The target was bacteriohemerythrin from Noviherbaspirillum.

Target sequence: MSDEDAARAGRYWSPQLSVGVDAVDACHRELLSELAALEDEQDAQFADRYTGFVARVERDFREEEALMERTAFSGLHGHREQHARMLGGLHHVARQVMAGDLAAGRDLVAMLPGWFMLHIATMDGALAAGVSTPARETPA

Starting minibinder sequence: NLRKQYREFLQALLEAIENGEDDIEELVEDFIDEIEEYYGDDEDFEEIKKILREIANGYPAMQEFFDKYGNDDDYFLDENQ

Folding the sequences together gives this model.
């Protein structure tokens, strides 16, 4: 609970990104905090923090998709496509970073806040509709 | 209210991006200018402006990135075999 951790958590997170599900919001806030920490990381540790960040994104996307599946969320297919596209980009650049091209990694990371913000914020309508739609418990 | 208009704008922005619109920054700034007339003193408006501008800054670069690697499918397919 350091002041540095709180400042990084606030760099990109805003209540205006909330999707109305506390567990999902906490996950998103933590992801954005780790993105800020990655941006601040020194060159000597950047590759390790980058690959750890990619692993975090993979885990978070899996958990989000599992939630969407449990709630029979109709937008799951589109979200999986967005997730696969982002993960593909992250893995492409991971090979460059592991080969020593840190500039490629930093260039990609500079683009990530906008992508994550739009992705997170537009999930609000989709997740809120899925979570608050009780008629889905009538199976066919 | 401000949050509702912002959320509706985000959905419209995502659709515009998916339809290949080039002027993401212009769309964002036009929305900000319109909303500022009614919500300029709203404390949430400053956060919303920051979010929208971050999106506008990041998405052109992301589109460039995907355009570059969308034409390089061979890189993704061949190098993992």
């Amino acid at each position: 609970m350091s002041d540095e951790d709180a400042a990084r958590a606030g760099r990109y997170w805003s209540p205006q990104l909330s999707v109305g599900v506390d567990a999902v919001d906490a996950c998103h806030r933590e992801l954005l905090s780790e993105l800020a920490a990655l941006e601040d990381e020194q060159d000597a540790q950047f590759a390790d923090r980058y690959t750890g960040f990619v692993a975090r994104v993979e885990r978070d996307f899996r958990e989000e998709e599992a939630l969407m599946e449990r709630t029979a969320f109709s937008g799951l297919h589109g979200h999986r496509e967005q997730h696969a596209r982002m993960l593909g980009g992250l893995h492409h650049v991971a090979r460059q970073v592991m080969a020593g091209d840190l500039a490629a990694g930093r260039d990609l990371v500079a683009m990530l806040p906008g992508w994550f913000m739009l992705h997170i914020a537009t999930m609000d309508g989709a997740l809120a509709a899925g979570v608050s739609t009780p008629a889905r418990e009538t199976p066919a | 209210n401000l949050r509702k208009q912002y959320r509706e704008f985000l959905q419209a922005l995502l659709e515009a991006i998916e339809n290949g619109e080039d002027d993401i920054e212009e769309l964002v700034e036009d929305f900000i200018d319109e909303i500022e007339e009614y919500y300029g003193d709203d404390e949430d408006f400053e956060e919303i402006k920051k979010i929208l501008r971050e999106i506008a800054n990041g998405y052109p670069a992301m589109q460039e990135f995907f355009d570059k690697y969308g034409n390089d499918d061979d890189y993704f397919l061949d190098e993992n075999q």

All structures and effects were computed, by comparing modelled interfaces, and none was measured.

## Candidate 1: Y59H

Binder Y59, in helix 3, lay against target W115 and L118. In the Y59H variant, predicted recognition of the target was far poorer. The binder could not be placed reliably, perhaps because the smaller, more polar ring suited this hydrophobic patch less well. The starting sequence remained the working design.

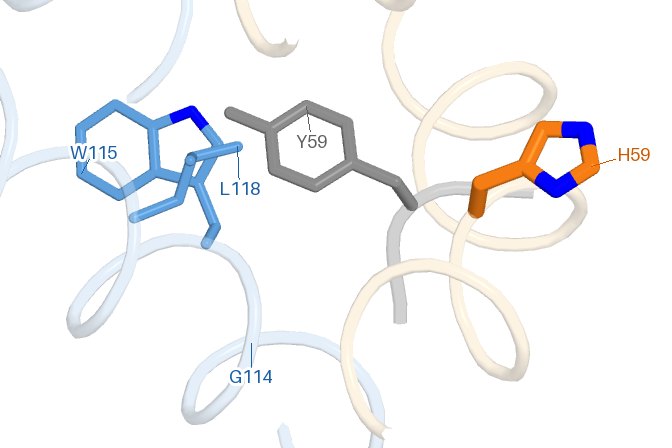
Y59H near target G114, W115 and L118, with the old side chain gray, the new one orange and target residues blue. Only one of the repeated predictions is pictured each time, with dashes for its possible hydrogen bonds; only those that persist from model to model count as bonds in the text.

## Candidate 2: L14A

Binder L14, in helix 1, rested on target T122. After L14A, predicted affinity roughly held. Alanine touched target L118 instead, suggesting that leucine's bulk was dispensable. The replacement was not kept.

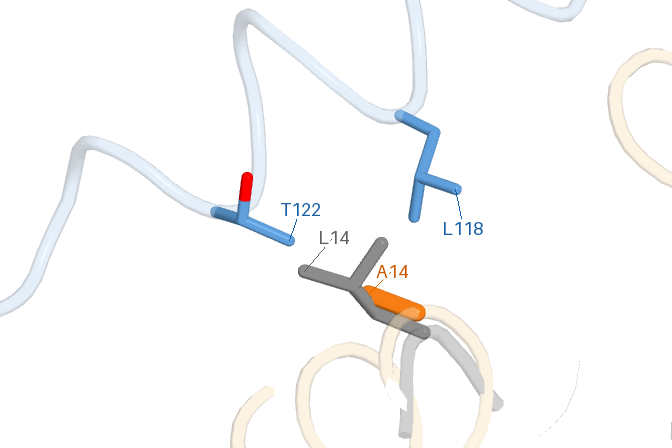
L14A beside target L118 and T122.

## Candidate 3: E54M and M62F

In binder helix 3, E54 contacted target P113 and M117, while M62 met target L108, M111 and W115. Carrying E54M and M62F, the binder was improved in predicted binding and became the working design.

M54 lay against target Y12 and M117, and F62 added target M86 and L112 to the former contacts, although binder R7 lost its salt bridge to target D124. Broader hydrophobic packing probably helped, but the two contributions could not be separated.

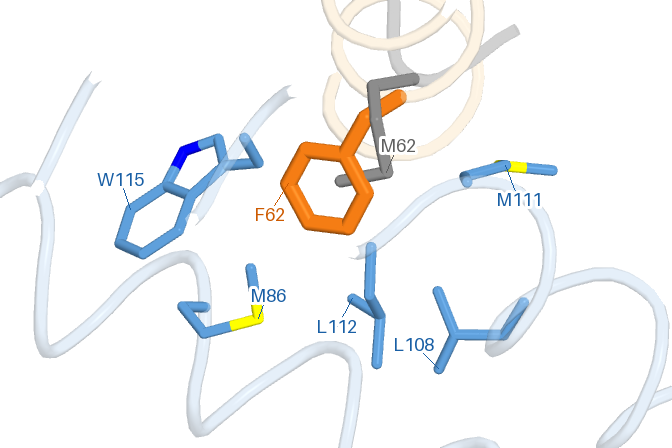
M62F among target M86, L108, M111, L112 and W115.

## Candidate 4: Q11R and M54L

Binder Q11, in helix 1, hydrogen-bonded to the backbone of target T122, and binder M54 touched target Y12 and M117. Together, Q11R and M54L seemed to diminish modelled affinity and were dropped. R11 only grazed T122, and L54 retained M117 without reaching Y12. Either the missing hydrogen bond or leucine's shorter reach could have been responsible.

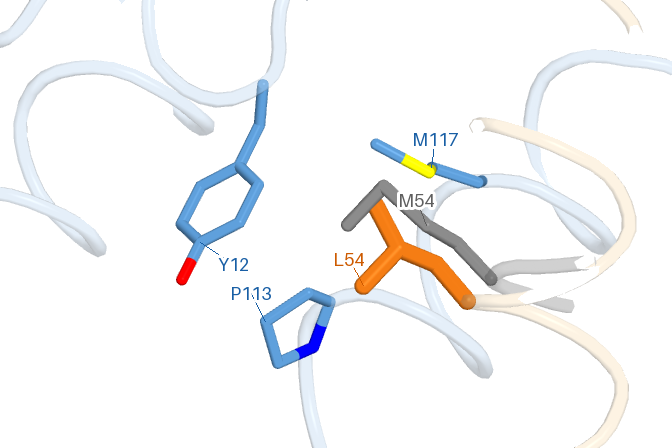
M54L near target Y12, P113 and M117.

## Candidate 5: I51L

Binder I51, in helix 3, sat against target S14, Q16 and L17. In the I51L variant, predicted recognition was poorer, and isoleucine stayed. Leucine exchanged target S14 for M117, while binder F62 lost target M86 and M111. Moving the side-chain branch may have disturbed packing farther along the helix.

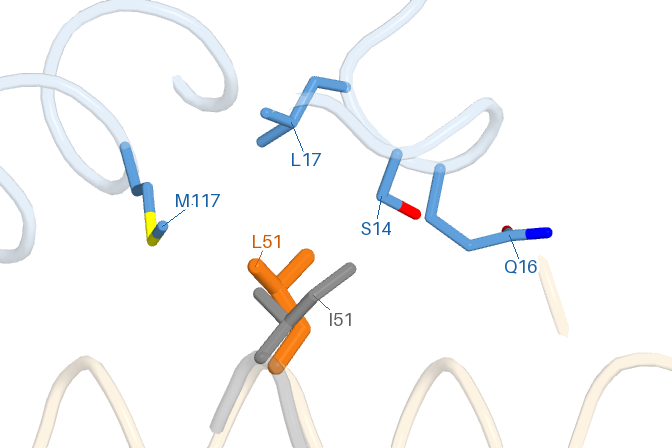
I51L among target S14, Q16, L17 and M117.

## Candidate 6: R3D and F76I

Binder R3 (helix 1) and F76 (helix 4) only brushed target Q16 and G88, respectively. With R3D and F76I, computed affinity stayed about level. D3 remained marginal and I76 had no persistent contact, so both positions appeared peripheral. Neither replacement was retained.

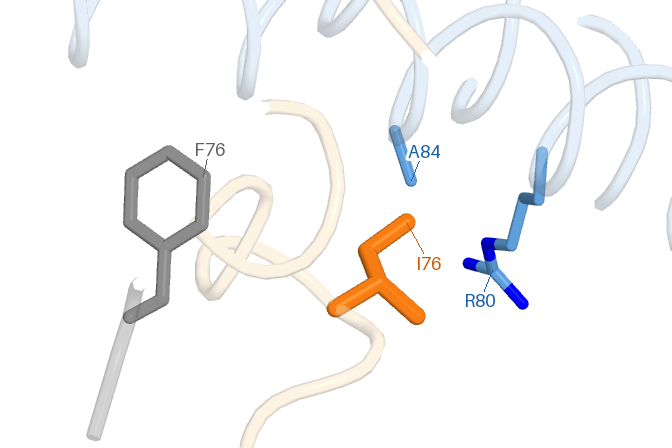
F76I near target R80 and A84, with the old binder superposed on the new pose.

## Candidate 7: L10F and I48V

Binder L10 (helix 1) touched target L118, and binder I48 (helix 3) touched target Q16. Carrying L10F and I48V, the binder was impaired in predicted binding, and the pair was discarded. F10 added target A121, but the shorter V48 lost Q16, as did hydrogen bonds from binder Y6 and D44. Loosening around Q16, from either replacement, may have outweighed the added packing.

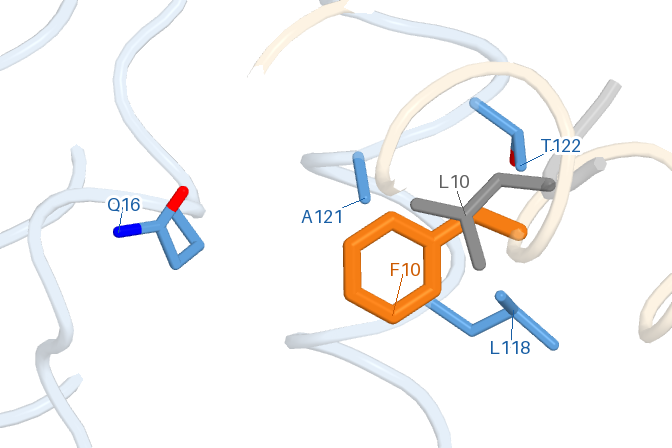
L10F near target Q16, L118, A121 and T122.

## Candidate 8: E18T and I55F

Binder E18 (helix 1) skimmed target Q82 and M123, while binder I55 (helix 3) rested on target M117 and L118. E18T with I55F seemed to diminish predicted affinity greatly, and neither was kept. T18 still skimmed Q82, and F55 added target G114, but binder I51 lost target L17. The rigid ring may have crowded the interface, although its effect was not isolated.

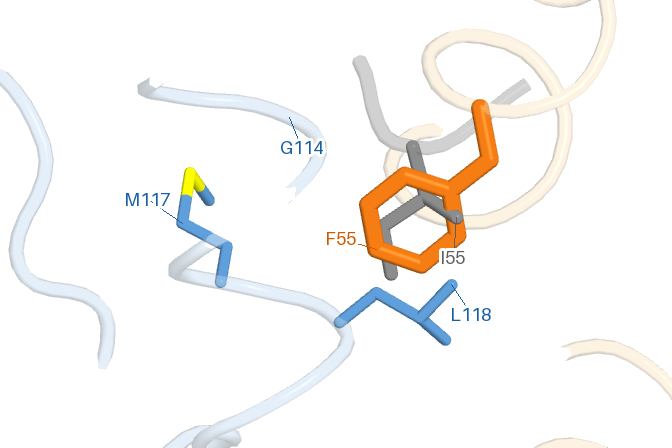
I55F against target G114, M117 and L118.

## Candidate 9: I48M

Binder I48 leaned on target Q16. In the I48M variant, modelled recognition was poorer, so isoleucine remained. Methionine still reached Q16, but binder Y6 lost its hydrogen bond there, and binder E47 no longer nestled against target S14 and Q16. The longer side chain possibly unsettled these neighbors.

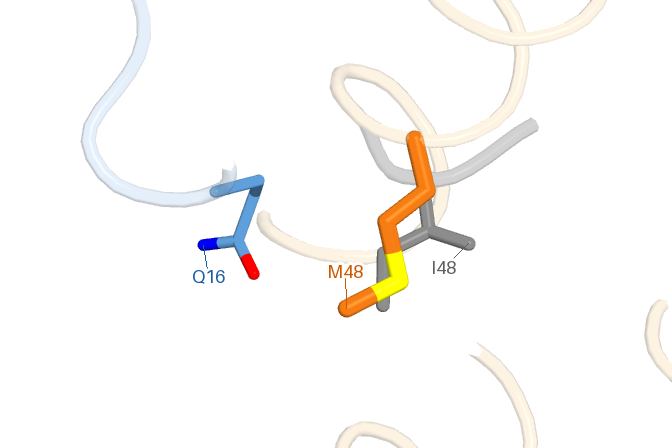
I48M beside target Q16.

## Candidate 10: F62I

Binder F62 lay among target M86, L108, M111, L112 and W115. Following F62I, predicted affinity essentially held. Isoleucine preserved all these contacts except L108, suggesting that the patch did not require an aromatic ring. The working design kept F62.

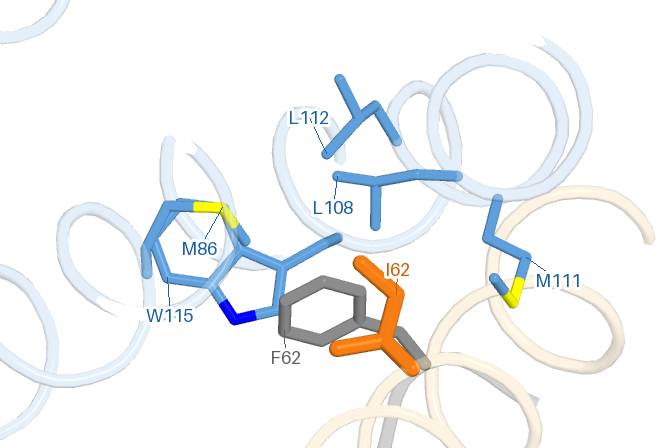
F62I among target M86, L108, M111, L112 and W115.

## Candidate 11: Y59F

Binder Y59 covered target W115 and L118. Carrying Y59F, the binder was predicted to bind less well than the working design, and tyrosine stayed. Phenylalanine made no lasting target contact despite lacking only the hydroxyl, which may therefore have helped position the ring.

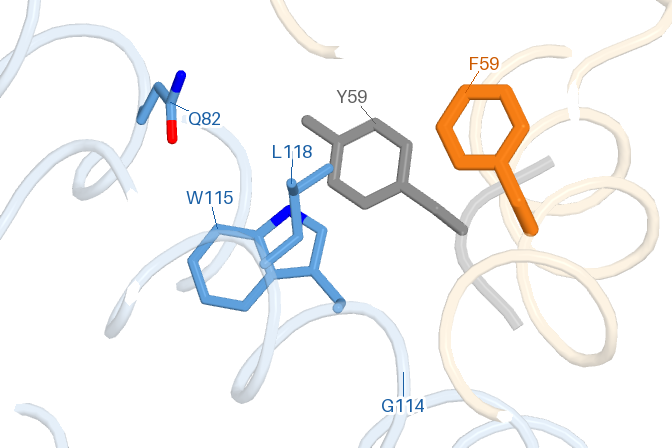
Y59F near target Q82, G114, W115 and L118.

## Candidate 12: L10N and F62Q

Binder L10 contacted target L118, and binder F62 occupied the hydrophobic patch around target M111. L10N with F62Q seemed to leave computed affinity about intact. The binder shifted, bringing N10 to target A121 and Q62 to target W115 and L118. This arrangement may have offset the lost hydrophobic packing. The pair was not adopted.

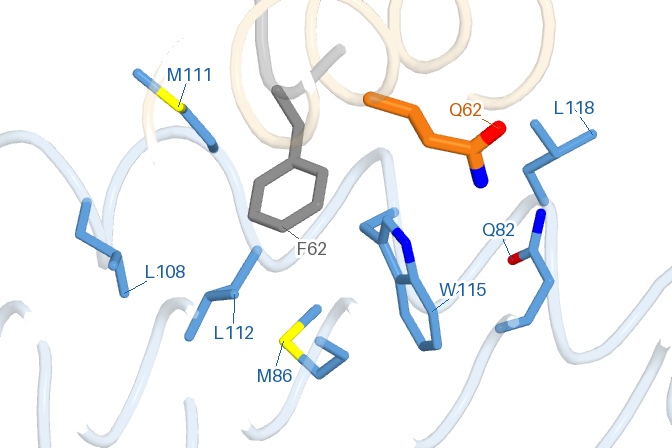
F62Q near target M86, M111, W115 and L118.

## Candidate 13: N71Q

Binder N71, in helix 3, made only glancing contact with target R85. In the N71Q variant, predicted recognition was essentially intact. The longer amide found no stable partner, consistent with a peripheral position, and was not carried forward.

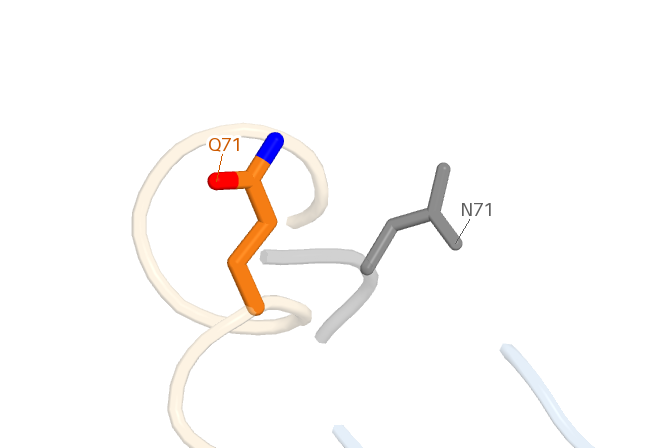
N71Q with the old binder superposed on the new pose and no target residue close enough to draw.

## Candidate 14: L10N

L10N alone replaced the binder leucine that rested on target L118. As a result, predicted affinity decreased sharply, and leucine was retained. The binder shifted, N10 met target T122, and binder Y6 lost its hydrogen bond to target Q16. Because L10N had been tolerated alongside F62Q, the cost of a polar residue here probably depended on how the rest of the binder settled.

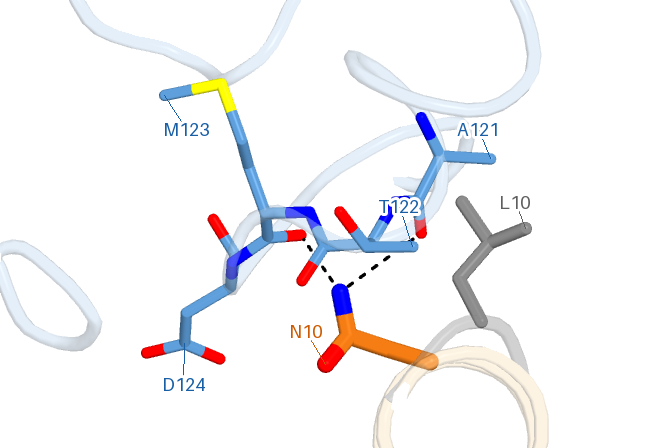
L10N near target A121, T122, M123 and D124, with the old binder superposed on the new pose.

## Candidate 15: D78Y

Binder D78, in helix 4, had no persistent target contact. Carrying D78Y, the binder was greatly improved in predicted binding and became the working design. Tyrosine also lacked a steady partner, although binder F62 gained contact with target R85. The contacts did not explain so large a gain.

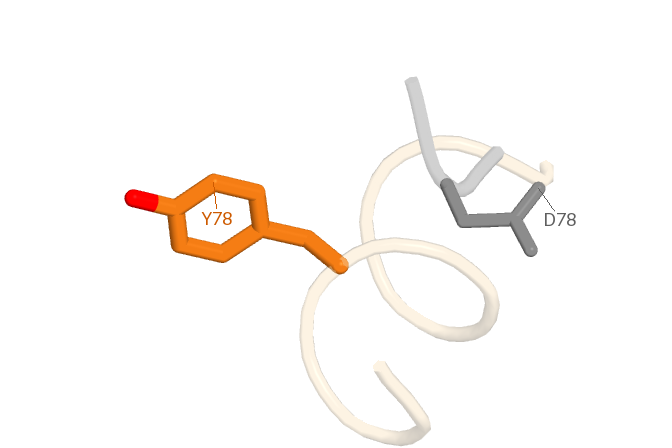
D78Y with the old binder superposed on the new pose and no target residue within drawing range.

## Candidate 16: I51L

In the new working design, binder I51 touched target Q16 and L17. I51L seemed to diminish modelled affinity severely and was rejected. Leucine again picked up target M117, while binder F62 lost target R85. In both backgrounds, isoleucine's shape apparently seated helix 3 better.

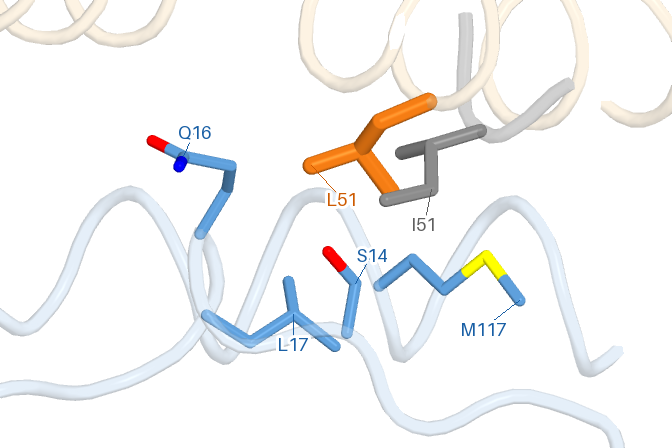
I51L beside target S14, Q16, L17 and M117.

## Candidate 17: A61Q

Binder A61, in helix 3, abutted target M111. In the A61Q variant, predicted recognition was far poorer, and alanine stayed. Glutamine still touched M111, but binder F62 lost target R85. A larger, polar side chain probably fitted poorly against the methionine.

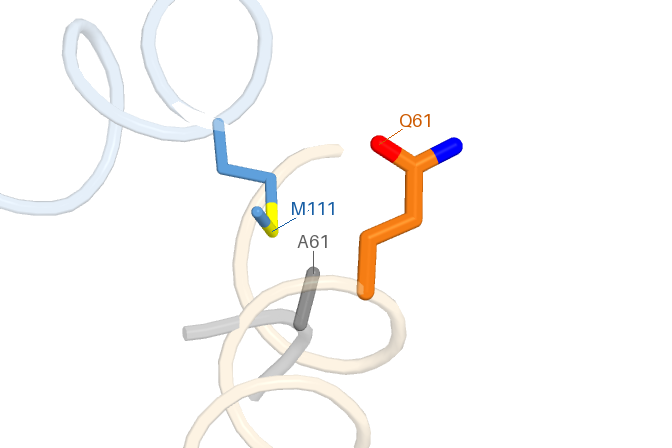
A61Q against target M111.

## Candidate 18: I55M

Binder I55 bore on target M117 and L118. As a result of I55M, predicted affinity increased, and this became the working design. Methionine kept both partners. Binder I17 gained target L118 and binder Q63 hydrogen-bonded to target Q82, while binder Q11 released target T122. A flexible, unbranched chain may have let the helices settle in a way that isoleucine and phenylalanine did not.

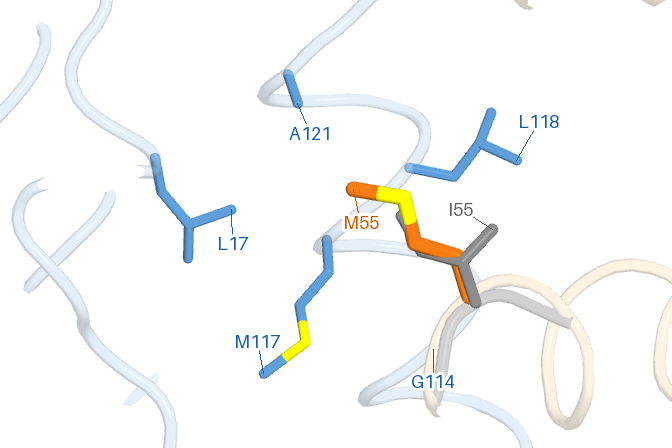
I55M among target L17, G114, M117, L118 and A121.

## Candidate 19: G58A

Binder G58, in helix 3, lightly touched target M111, G114 and W115. Carrying G58A, the binder was strongly impaired in predicted binding, so glycine remained. The added methyl met G114, while binder Y59 lost target Q82 and W115, and binder A61 lost M111. Even this small group probably held the helices apart.

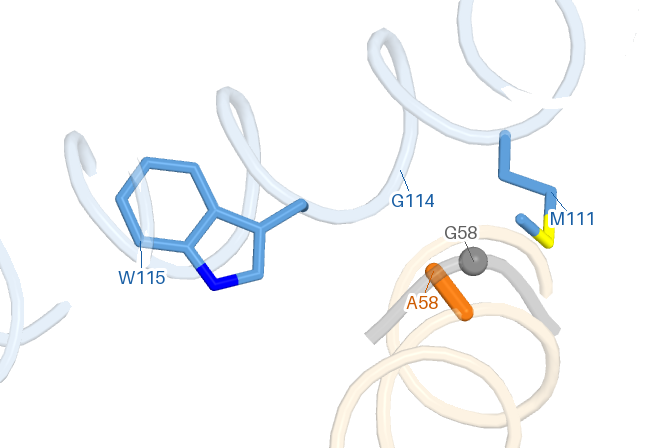
G58A facing target M111, G114 and W115.

## Final design and target preferences

The best design was candidate 18, which combined E54M, I55M, M62F and D78Y and was predicted to bind far better than the starting design.

Final sequence: NLRKQYREFLQALLEAIENGEDDIEELVEDFIDEIEEYYGDDEDFEEIKKILRMMANGYPAFQEFFDKYGNDDDYFLYENQ

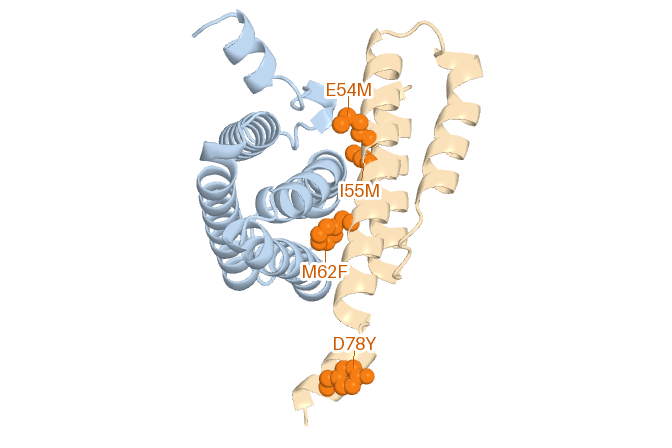
The final complex, with the target pale blue, the binder pale orange and side chains that differ from the start as orange spheres.

The predictions favored a binder whose helix 3 fitted closely against the largely hydrophobic target surface from L108 to L118. They preferred isoleucine at binder positions 48 and 51, near target Q16, methionine at 55, and tyrosine at 59, which finally hydrogen-bonded to target Q82. Binder M54 and F62 were favored as a pair, although isoleucine served about equally at 62. In helix 1, leucine remained the safest choice at position 10, and in helix 4, Y78 was strongly favored for unclear reasons.

Binder positions 3, 14, 71 and 76 tolerated the replacements tried. The predictions argued against enlarging binder G58 or A61, exchanging Y59 for histidine or phenylalanine, reshaping the isoleucines beside target Q16, introducing L10N alone and, less certainly, placing a rigid ring at binder position 55.